A proline on one of the target's strands, with valines nearby and an acidic helix alongside, marks the site in question. The target is an anti-sigma factor antagonist from Streptomycetaceae, and the binder is a 112-residue nanobody. Every structure and outcome here is computed, and none has been tested by experiment.

Target sequence: MVIQGASGYGNGDADGQRFSVSVRPGVETVVVALSGELDHDTAAPLRDALEEAVSSGARRVLADCTGLSFCDSTGLNALLQARLAAEGTGARLELAALQPVVARMFQIAGADEVFRTYESLDEALAQD

Starting nanobody: EVQLVESGGGLVQAGGSLRLSCVASGITKLPSFMAWYRQPPGNERDWVATIGRTTTSYADSVKGRFTVSRDNAKNTLYLQMNSLEPEDTATYYCWDQKNNIWGQGTLVTVSS

The two are predicted to dock like this:
């Protein structure tokens, strides 16, 4: 099990919990909430959570990126691989609430057209 | 066919602990994702914790105080609640994601 640090307080926090995931399952949609910085050192918890969400039989996996403050090319690749895995089972991986800095990184990397994205988690959940 | 029955609720003083159980019947093993929700008096049902095959997740309000676990031999899901606060007062429900089945709930009252 990965460490579940939901949020840090204060400026200049020590980097003891740089990234965490939180899974909130629904009937058709499993919400995977991302918090912190996603990179090569922190991607394993994301891969584990997404694999389990896909195997649950849900038709849709929704990555809530409200708390995702950083994502490098390794983190983006982890999301791309998860999207491919979901499609292989007939499910979809979609993103919600990308922060501007992460959305810009996706745009620069040419990935902004790869994912279906929503401005907010509420908007994404209304698609049921 | 699948039924979930919660137990372990009761009255406890702030700072105290309770352990809730959710026994699943009509199945041979617990499904992948199980969750605890709670409904405070007069409010909507809120997510508390999730347990899957490889993951556990908690709402921010309970992190560090609550622990979800499962005993597959007994088809039982547990919620260990420590350092209870009056705002934890609610009816607690377990939920089977795959079958979309709720238990009947068990009331937890935390007095100040």
């Amino acid at each position: 099990m990965v460490i579940q640090g939901a949020s840090g307080y204060g400026n200049g926090d020590a980097d003891g919990q740089r990234f965490s995931v939180s899974v909130r399952p629904g009937v058709e949609t499993v919400v995977v909430a991302l918090s912190g910085e996603l990179d090569h050192d922190t991607a394993a918890p994301l891969r584990d959570a997404l694999e389990e969400a896909v195997s649950s039989g849900a038709r849709r996996v929704l990555a809530d990126c409200t708390g995702l403050s950083f994502c490098d090319s390794t983190g983006l690749n982890a999301l791309l691989q998860a999207r491919l895995a979901a499609e292989g089972t007939g499910a979809r991986l979609e993103l919600a609430a990308l922060q501007p800095v992460v959305a810009r990184m996706f745009q620069i990397a040419g990935a902004d057209e790869v994912f279906r994205t929503y401005e907010s988690l509420d908007e994404a959940l209304a698609q049921d | 066919e699948v039924q979930l029955v919660e137990s372990g609720g009761g009255l406890v003083q702030a700072g105290g602990s309770l352990r809730l159980s959710c026994v699943a019947s009509g199945i041979t093993k617990l499904p992948s994702f199980m969750a605890w929700y709670r409904q405070p008096p007069g409010n909507e049902r809120d997510w508390v914790a999730t347990i899957g095959r490889t993951t556990t997740s908690y709402a921010d309000s309970v992190k560090g105080r609550f622990t979800v676990s499962r005993d597959n031999a007994k088809n039982t899901l547990y919620l260990q609640m420590n350092s209870l606060e009056p705002e934890d007062t609610a009816t607690y429900y377990c939920w089977d994601q795959k079958n979309n089945i709720w238990g009947q709930g068990t009331l937890v009252t935390v007095s100040s």

Residues are numbered sequentially along each chain, without an antibody numbering scheme. At the start, the nanobody's three CDR loops gather around that proline, the target's P25, and CDR2 also reaches the helix at the target's E52. All mutations are in the binder.

## Mutant 1: Y58D

Y58, in CDR2, only grazes the target's S22. If the binder takes on Y58D, its engagement with the target will likely be severely impaired. No dependable binding arrangement emerges. So slight a contact does not explain the loss, though the ring may help support the binder's own surface.

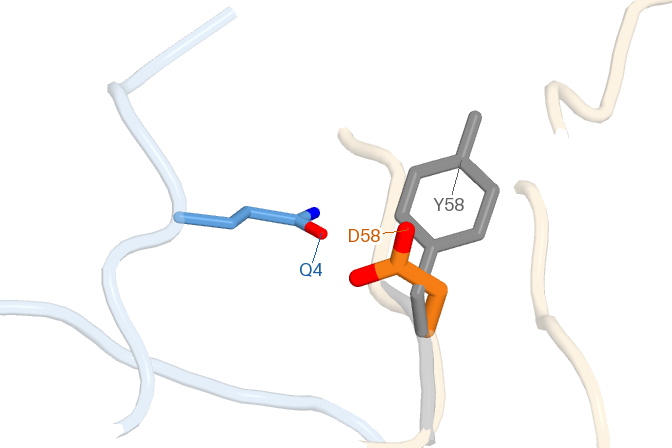
Y58D overlaid on the earlier pose near the target's Q4, with the old side chain gray, the new one orange and target residues blue. In every panel, a dashed line is a polar contact in that particular model; some don't hold up in repeat predictions, and the text doesn't count them.

## Mutant 2: G52R

G52, in CDR2, brushes the target's E52. Here is the call for G52R: predicted binding is sharply down. The model cannot place the binder reliably. Arginine might seem a natural partner for glutamate, but there is probably no room for it.

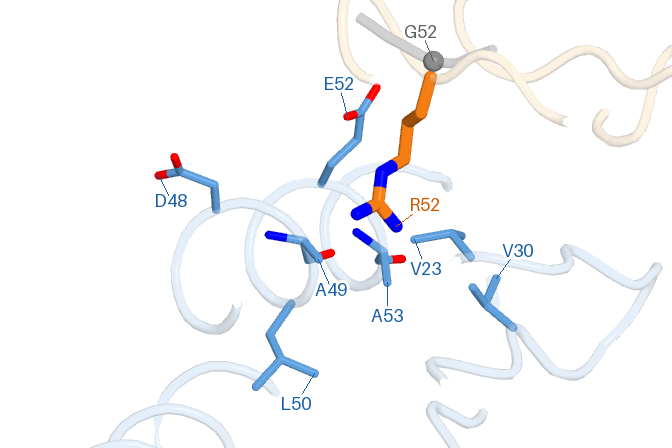
G52R overlaid on the earlier pose, by the target's V23, A49 and E52.

## Mutant 3: G52H

Histidine now replaces the same glycine at the edge of the target's E52. What G52H produces is much weaker predicted binding. The placement is again uncertain, suggesting that a shorter, largely uncharged side chain is also too much here.

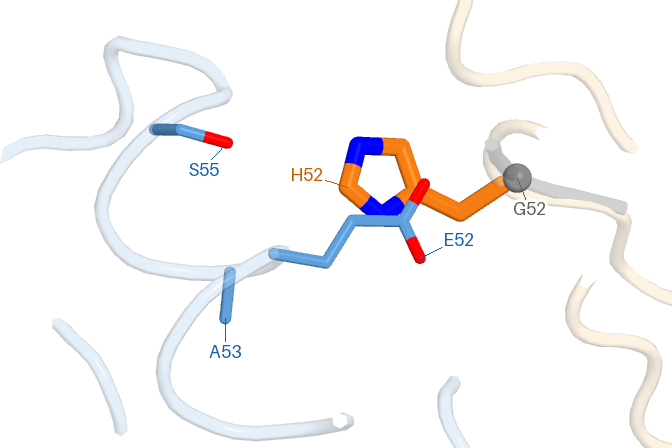
G52H overlaid on the earlier pose, by the target's E52, A53 and S55.

## Mutant 4: T56L

T56, in CDR2, has no consistent partner on the target. With T56L, engagement will likely be preserved. The pose shifts: leucine meets the target's G5, the binder's T55 reaches the target's V23, and framework residues V68 and R70 form backbone hydrogen bonds with the target's G5 and I3. These additions bring no clear benefit, and the mutation is not kept.

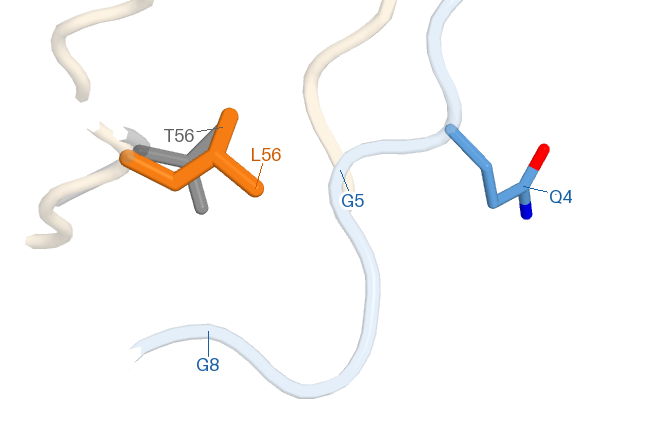
T56L by the target's Q4, G5 and G8, with the old binder overlaid on the new pose.

## Mutant 5: T50N

T50, in CDR2, hydrogen-bonds to the backbone of the target's V23 and rests against its P25. The call for T50N is that modelled binding falls steeply. No trustworthy pose is found. Asparagine can also hydrogen-bond, but probably lacks the compact, branched shape that fits beside the proline.

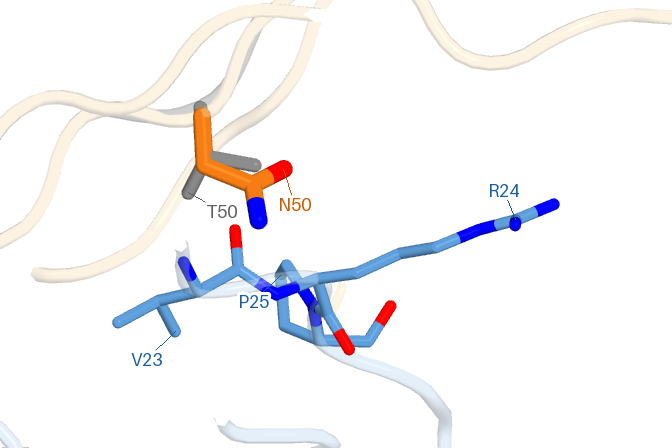
T50N overlaid on the earlier pose, by the target's V23, R24 and P25.

## Mutant 6: Q97L

Q97, in CDR3, lies against the target's P25 and hydrogen-bonds to the backbone of its G26. Q97L produces far weaker predicted binding. The binder has no reliable placement. Leucine cannot make that hydrogen bond and apparently offers too little in exchange.

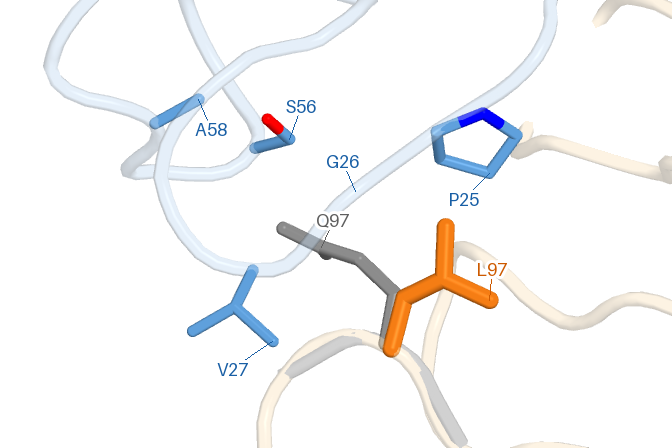
Q97L overlaid on the earlier pose, by the target's P25, G26 and V27.

## Mutant 7: T50V

Valine keeps the shape of T50 but lacks a hydroxyl for the bond to the target's V23. If the binder takes on T50V, engagement is expected to stay about the same. In a shifted pose, valine touches the target's V23 and P25, and the binder's A35, Y37 and W47 also meet that proline. Meanwhile the binder's F33 loses the target's V30 and A53, and its T54 loses a hydrogen bond to the target's E52. Shape seems to matter more here than the hydroxyl. Threonine stays.

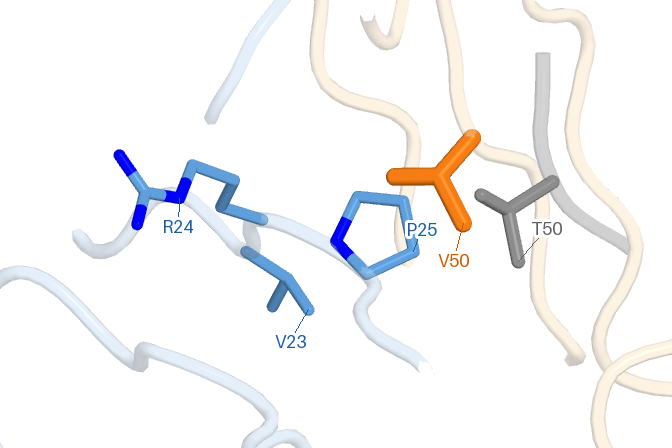
T50V with the target's V23, R24 and P25.

## Mutant 8: Q97E

Glutamate replaces the glutamine that meets the target's P25 and G26. Here is the call for Q97E: predicted binding is far down. The pose becomes uncertain. Glutamate is similar in size, but it cannot donate a hydrogen bond and probably brings an unwelcome charge to a largely nonpolar patch.

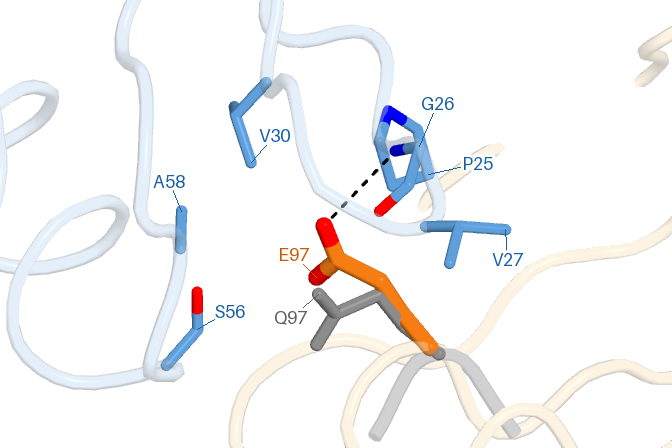
Q97E with the target's P25, G26, V30 and S56.

## Mutant 9: T55V

T55, in CDR2, touches the target's A49 and hydrogen-bonds to its E52. What T55V produces is tighter predicted binding. The pose shifts, and valine contacts both V23 and A49 on the target. A nonpolar group between strand and helix seems worth more than the lost hydrogen bond. This becomes the best design so far.

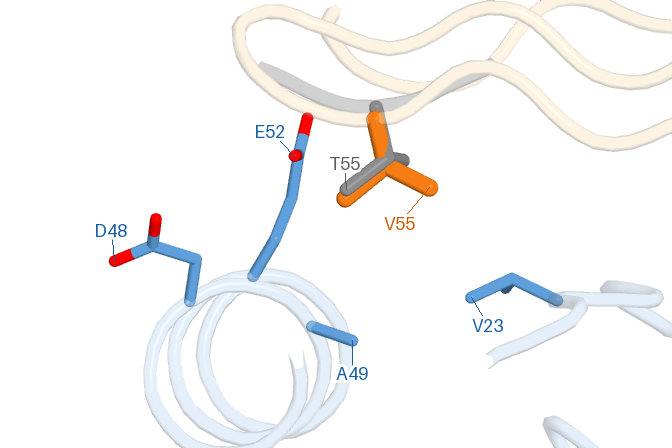
T55V with the target's V23, D48, A49 and E52.

## Mutant 10: F33L/T54R

F33, in CDR1, spans the target's V23, P25, V30, E52, A53 and S56, while T54, in CDR2, hydrogen-bonds to the target's E52. With F33L/T54R, engagement will likely be enhanced.

Leucine keeps only the target's P25 and E52, and arginine forms salt bridges with its D48 and E51. The binder's V55 trades the target's A49 for E52, while the binder's A35 and T50 gain contacts with the target's P25 and V23, respectively. A positive charge plausibly suits the acidic helix, but neither mutation can be credited alone. Both join T55V in the best design so far.

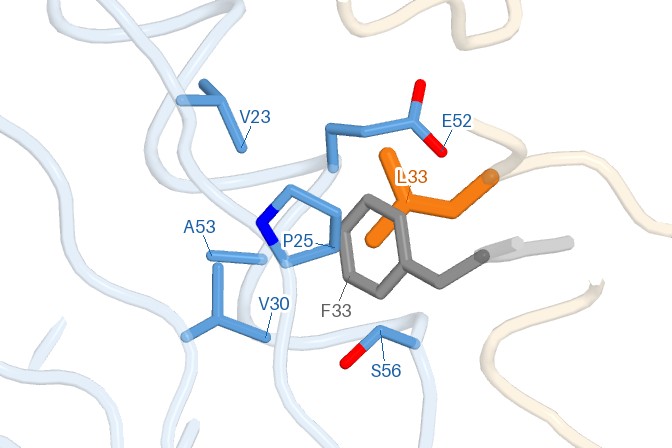
F33L with the target's V23, P25, V30, E52, A53 and S56.

## Mutant 11: Q97L

In this updated binder, Q97 still touches the target's P25 and bonds to its G26 backbone. The call for Q97L is that computed binding drops sharply. No reliable pose appears, so leucine's poor fit seems to persist despite the changes elsewhere.

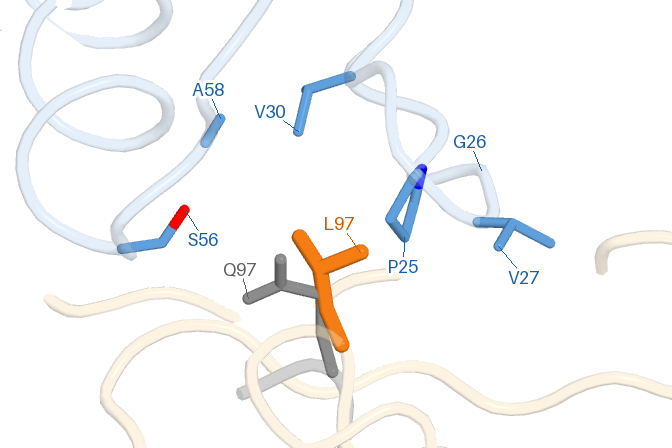
Q97L with the target's P25, G26, V30 and A58.

## Mutant 12: L33G

L33 rests against the target's P25 and E52. L33G produces much weaker predicted binding. The model finds no convincing placement. Phenylalanine and leucine both supply nonpolar bulk, whereas glycine probably leaves a gap and loosens CDR1.

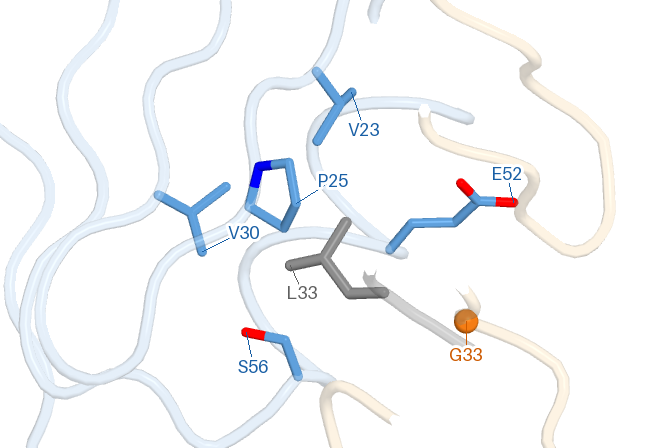
L33G with the target's P25, V30, E52 and S56.

## Mutant 13: G52F

The binder's G52 still makes only glancing contact with the target's E52. If the binder takes on G52F, engagement will likely be greatly impaired. The pose is unresolved. Charged, polar and nonpolar replacements have now fared alike, pointing to a lack of space or a backbone shape that needs glycine.

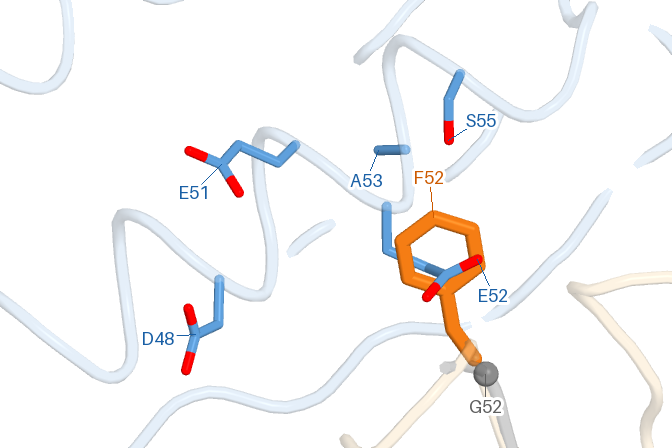
G52F overlaid on the earlier pose, by the target's D48, E51 and E52.

## Mutant 14: Q97Y

Tyrosine now takes the place of Q97, against the target's P25 and G26. Here is the call for Q97Y: predicted binding is up.

The hydrogen bond to G26 is gone, but the ring touches the target's P25, V30, S56 and A58. The binder's L33 moves from the target's P25 to S56, and its R54 lies closer against the target's D48. The binder's A35 and N100 lose the target's P25 and V27, respectively. A broad ring bridging strand and helix probably repays the lost bond as leucine could not. Q97Y joins the best design so far.

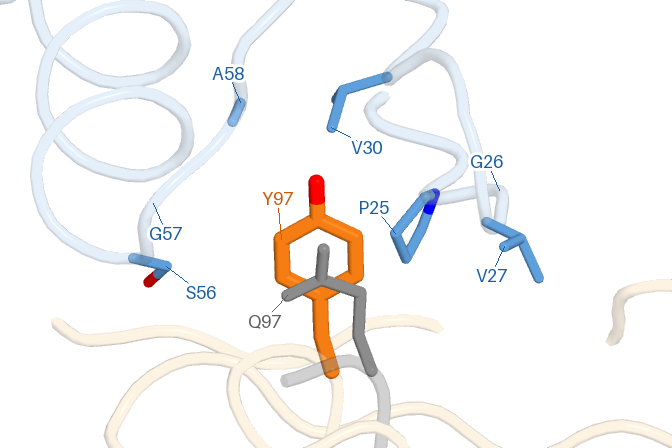
Q97Y with the target's P25, V30, S56 and A58.

## Mutant 15: T50I

T50 now touches the target's V23 and P25 and keeps its bond to the V23 backbone. What T50I produces is far weaker predicted binding. The binder adopts a different pose, with isoleucine against the target's N77. Valine was tolerated in an earlier background, so one extra carbon may overfill the original space.

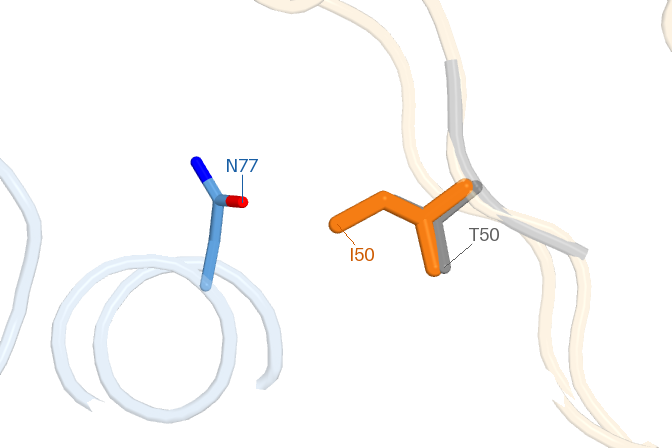
T50I by the target's N77, with the old binder overlaid on the new pose.

## Mutant 16: R53P/Y58R

In CDR2, the backbone of R53 hydrogen-bonds to the target's E52, and Y58 now lies against the target's A6 and S7. With R53P/Y58R, engagement will likely be severely impaired. The binder sits elsewhere, with proline at the target's A109 and G110 and the new arginine lacking a steady partner. Proline cannot donate a backbone hydrogen bond, and the tyrosine ring is gone too, so either mutation could be responsible.

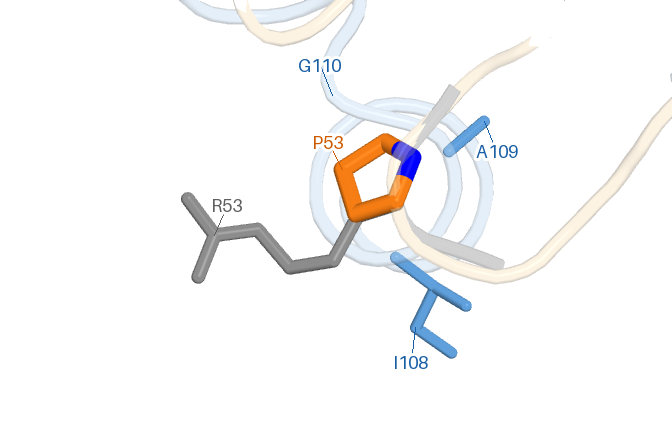
R53P by the target's I108, A109 and G110, with the old binder overlaid on the new pose.

## Mutant 17: R54N

R54 lies along the target's D48 and forms salt bridges with both D48 and E51. The call for R54N is that predicted binding is steeply down. In a different pose, asparagine meets the target's I108. Losing both charge and reach probably releases CDR2 from the acidic helix.

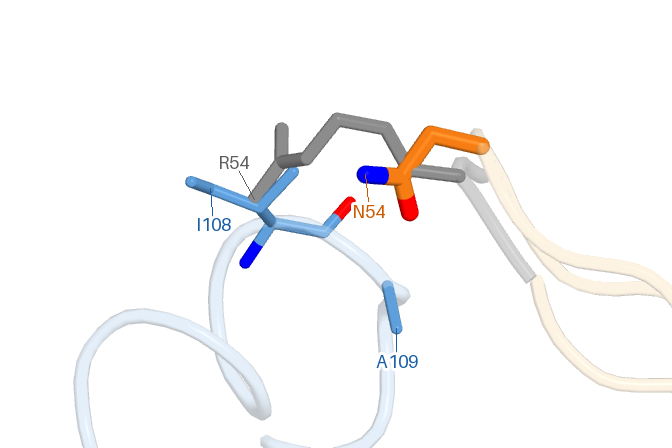
R54N by the target's I108 and A109, with the old binder overlaid on the new pose.

## Mutant 18: R54G

Glycine removes the whole side chain that pairs with the target's D48 and E51. R54G produces weaker predicted binding. The pose changes, and glycine has no consistent target contact. This again suggests that the salt bridges matter, though the contacts do not explain why glycine costs less than asparagine.

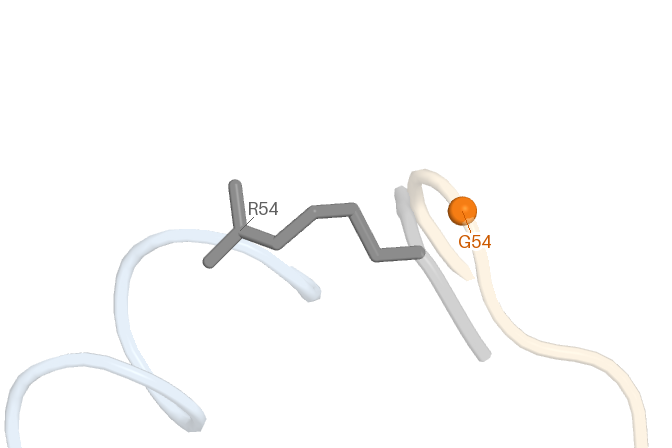
R54G with the old binder overlaid on the new pose and no target residue near enough to draw.

## What this target wants

The best design overall is mutant 14, carrying F33L/T54R/T55V/Q97Y. Its modelled interface is confident, and its predicted binding is far better than that of the starting nanobody.

Final sequence: EVQLVESGGGLVQAGGSLRLSCVASGITKLPSLMAWYRQPPGNERDWVATIGRRVTSYADSVKGRFTVSRDNAKNTLYLQMNSLEPEDTATYYCWDYKNNIWGQGTLVTVSS

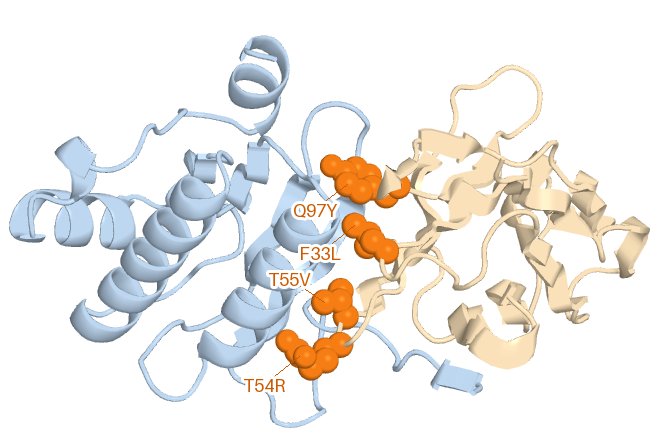
The final complex, with the target pale blue, the binder pale orange and the mutated side chains as orange spheres.

The predictions favor covering the target's V23, P25 and V30 with well-fitted, largely nonpolar side chains. On the binder, that means tyrosine at 97, valine at 55 and a small branched residue, threonine or valine, at 50, with W95 also against the proline. Toward the helix, they favor nonpolar bulk at binder position 33 and a long, positive side chain at 54 for the target's D48 and E51.

Backbone hydrogen bonds complete the modelled interface: the binder's T50 and S57 bond to the target's V23, its R53 to the target's E52, and its framework to the target's M1, I3 and G5.

The predictions favor keeping the binder's G52 and, less certainly, R53 and Y58. They argue against asparagine or isoleucine at 50, leucine or glutamate at 97, glycine at 33, and asparagine or glycine at 54. A residue that hardly touches the target may still be hard to replace, and extra contacts alone need not improve predicted binding.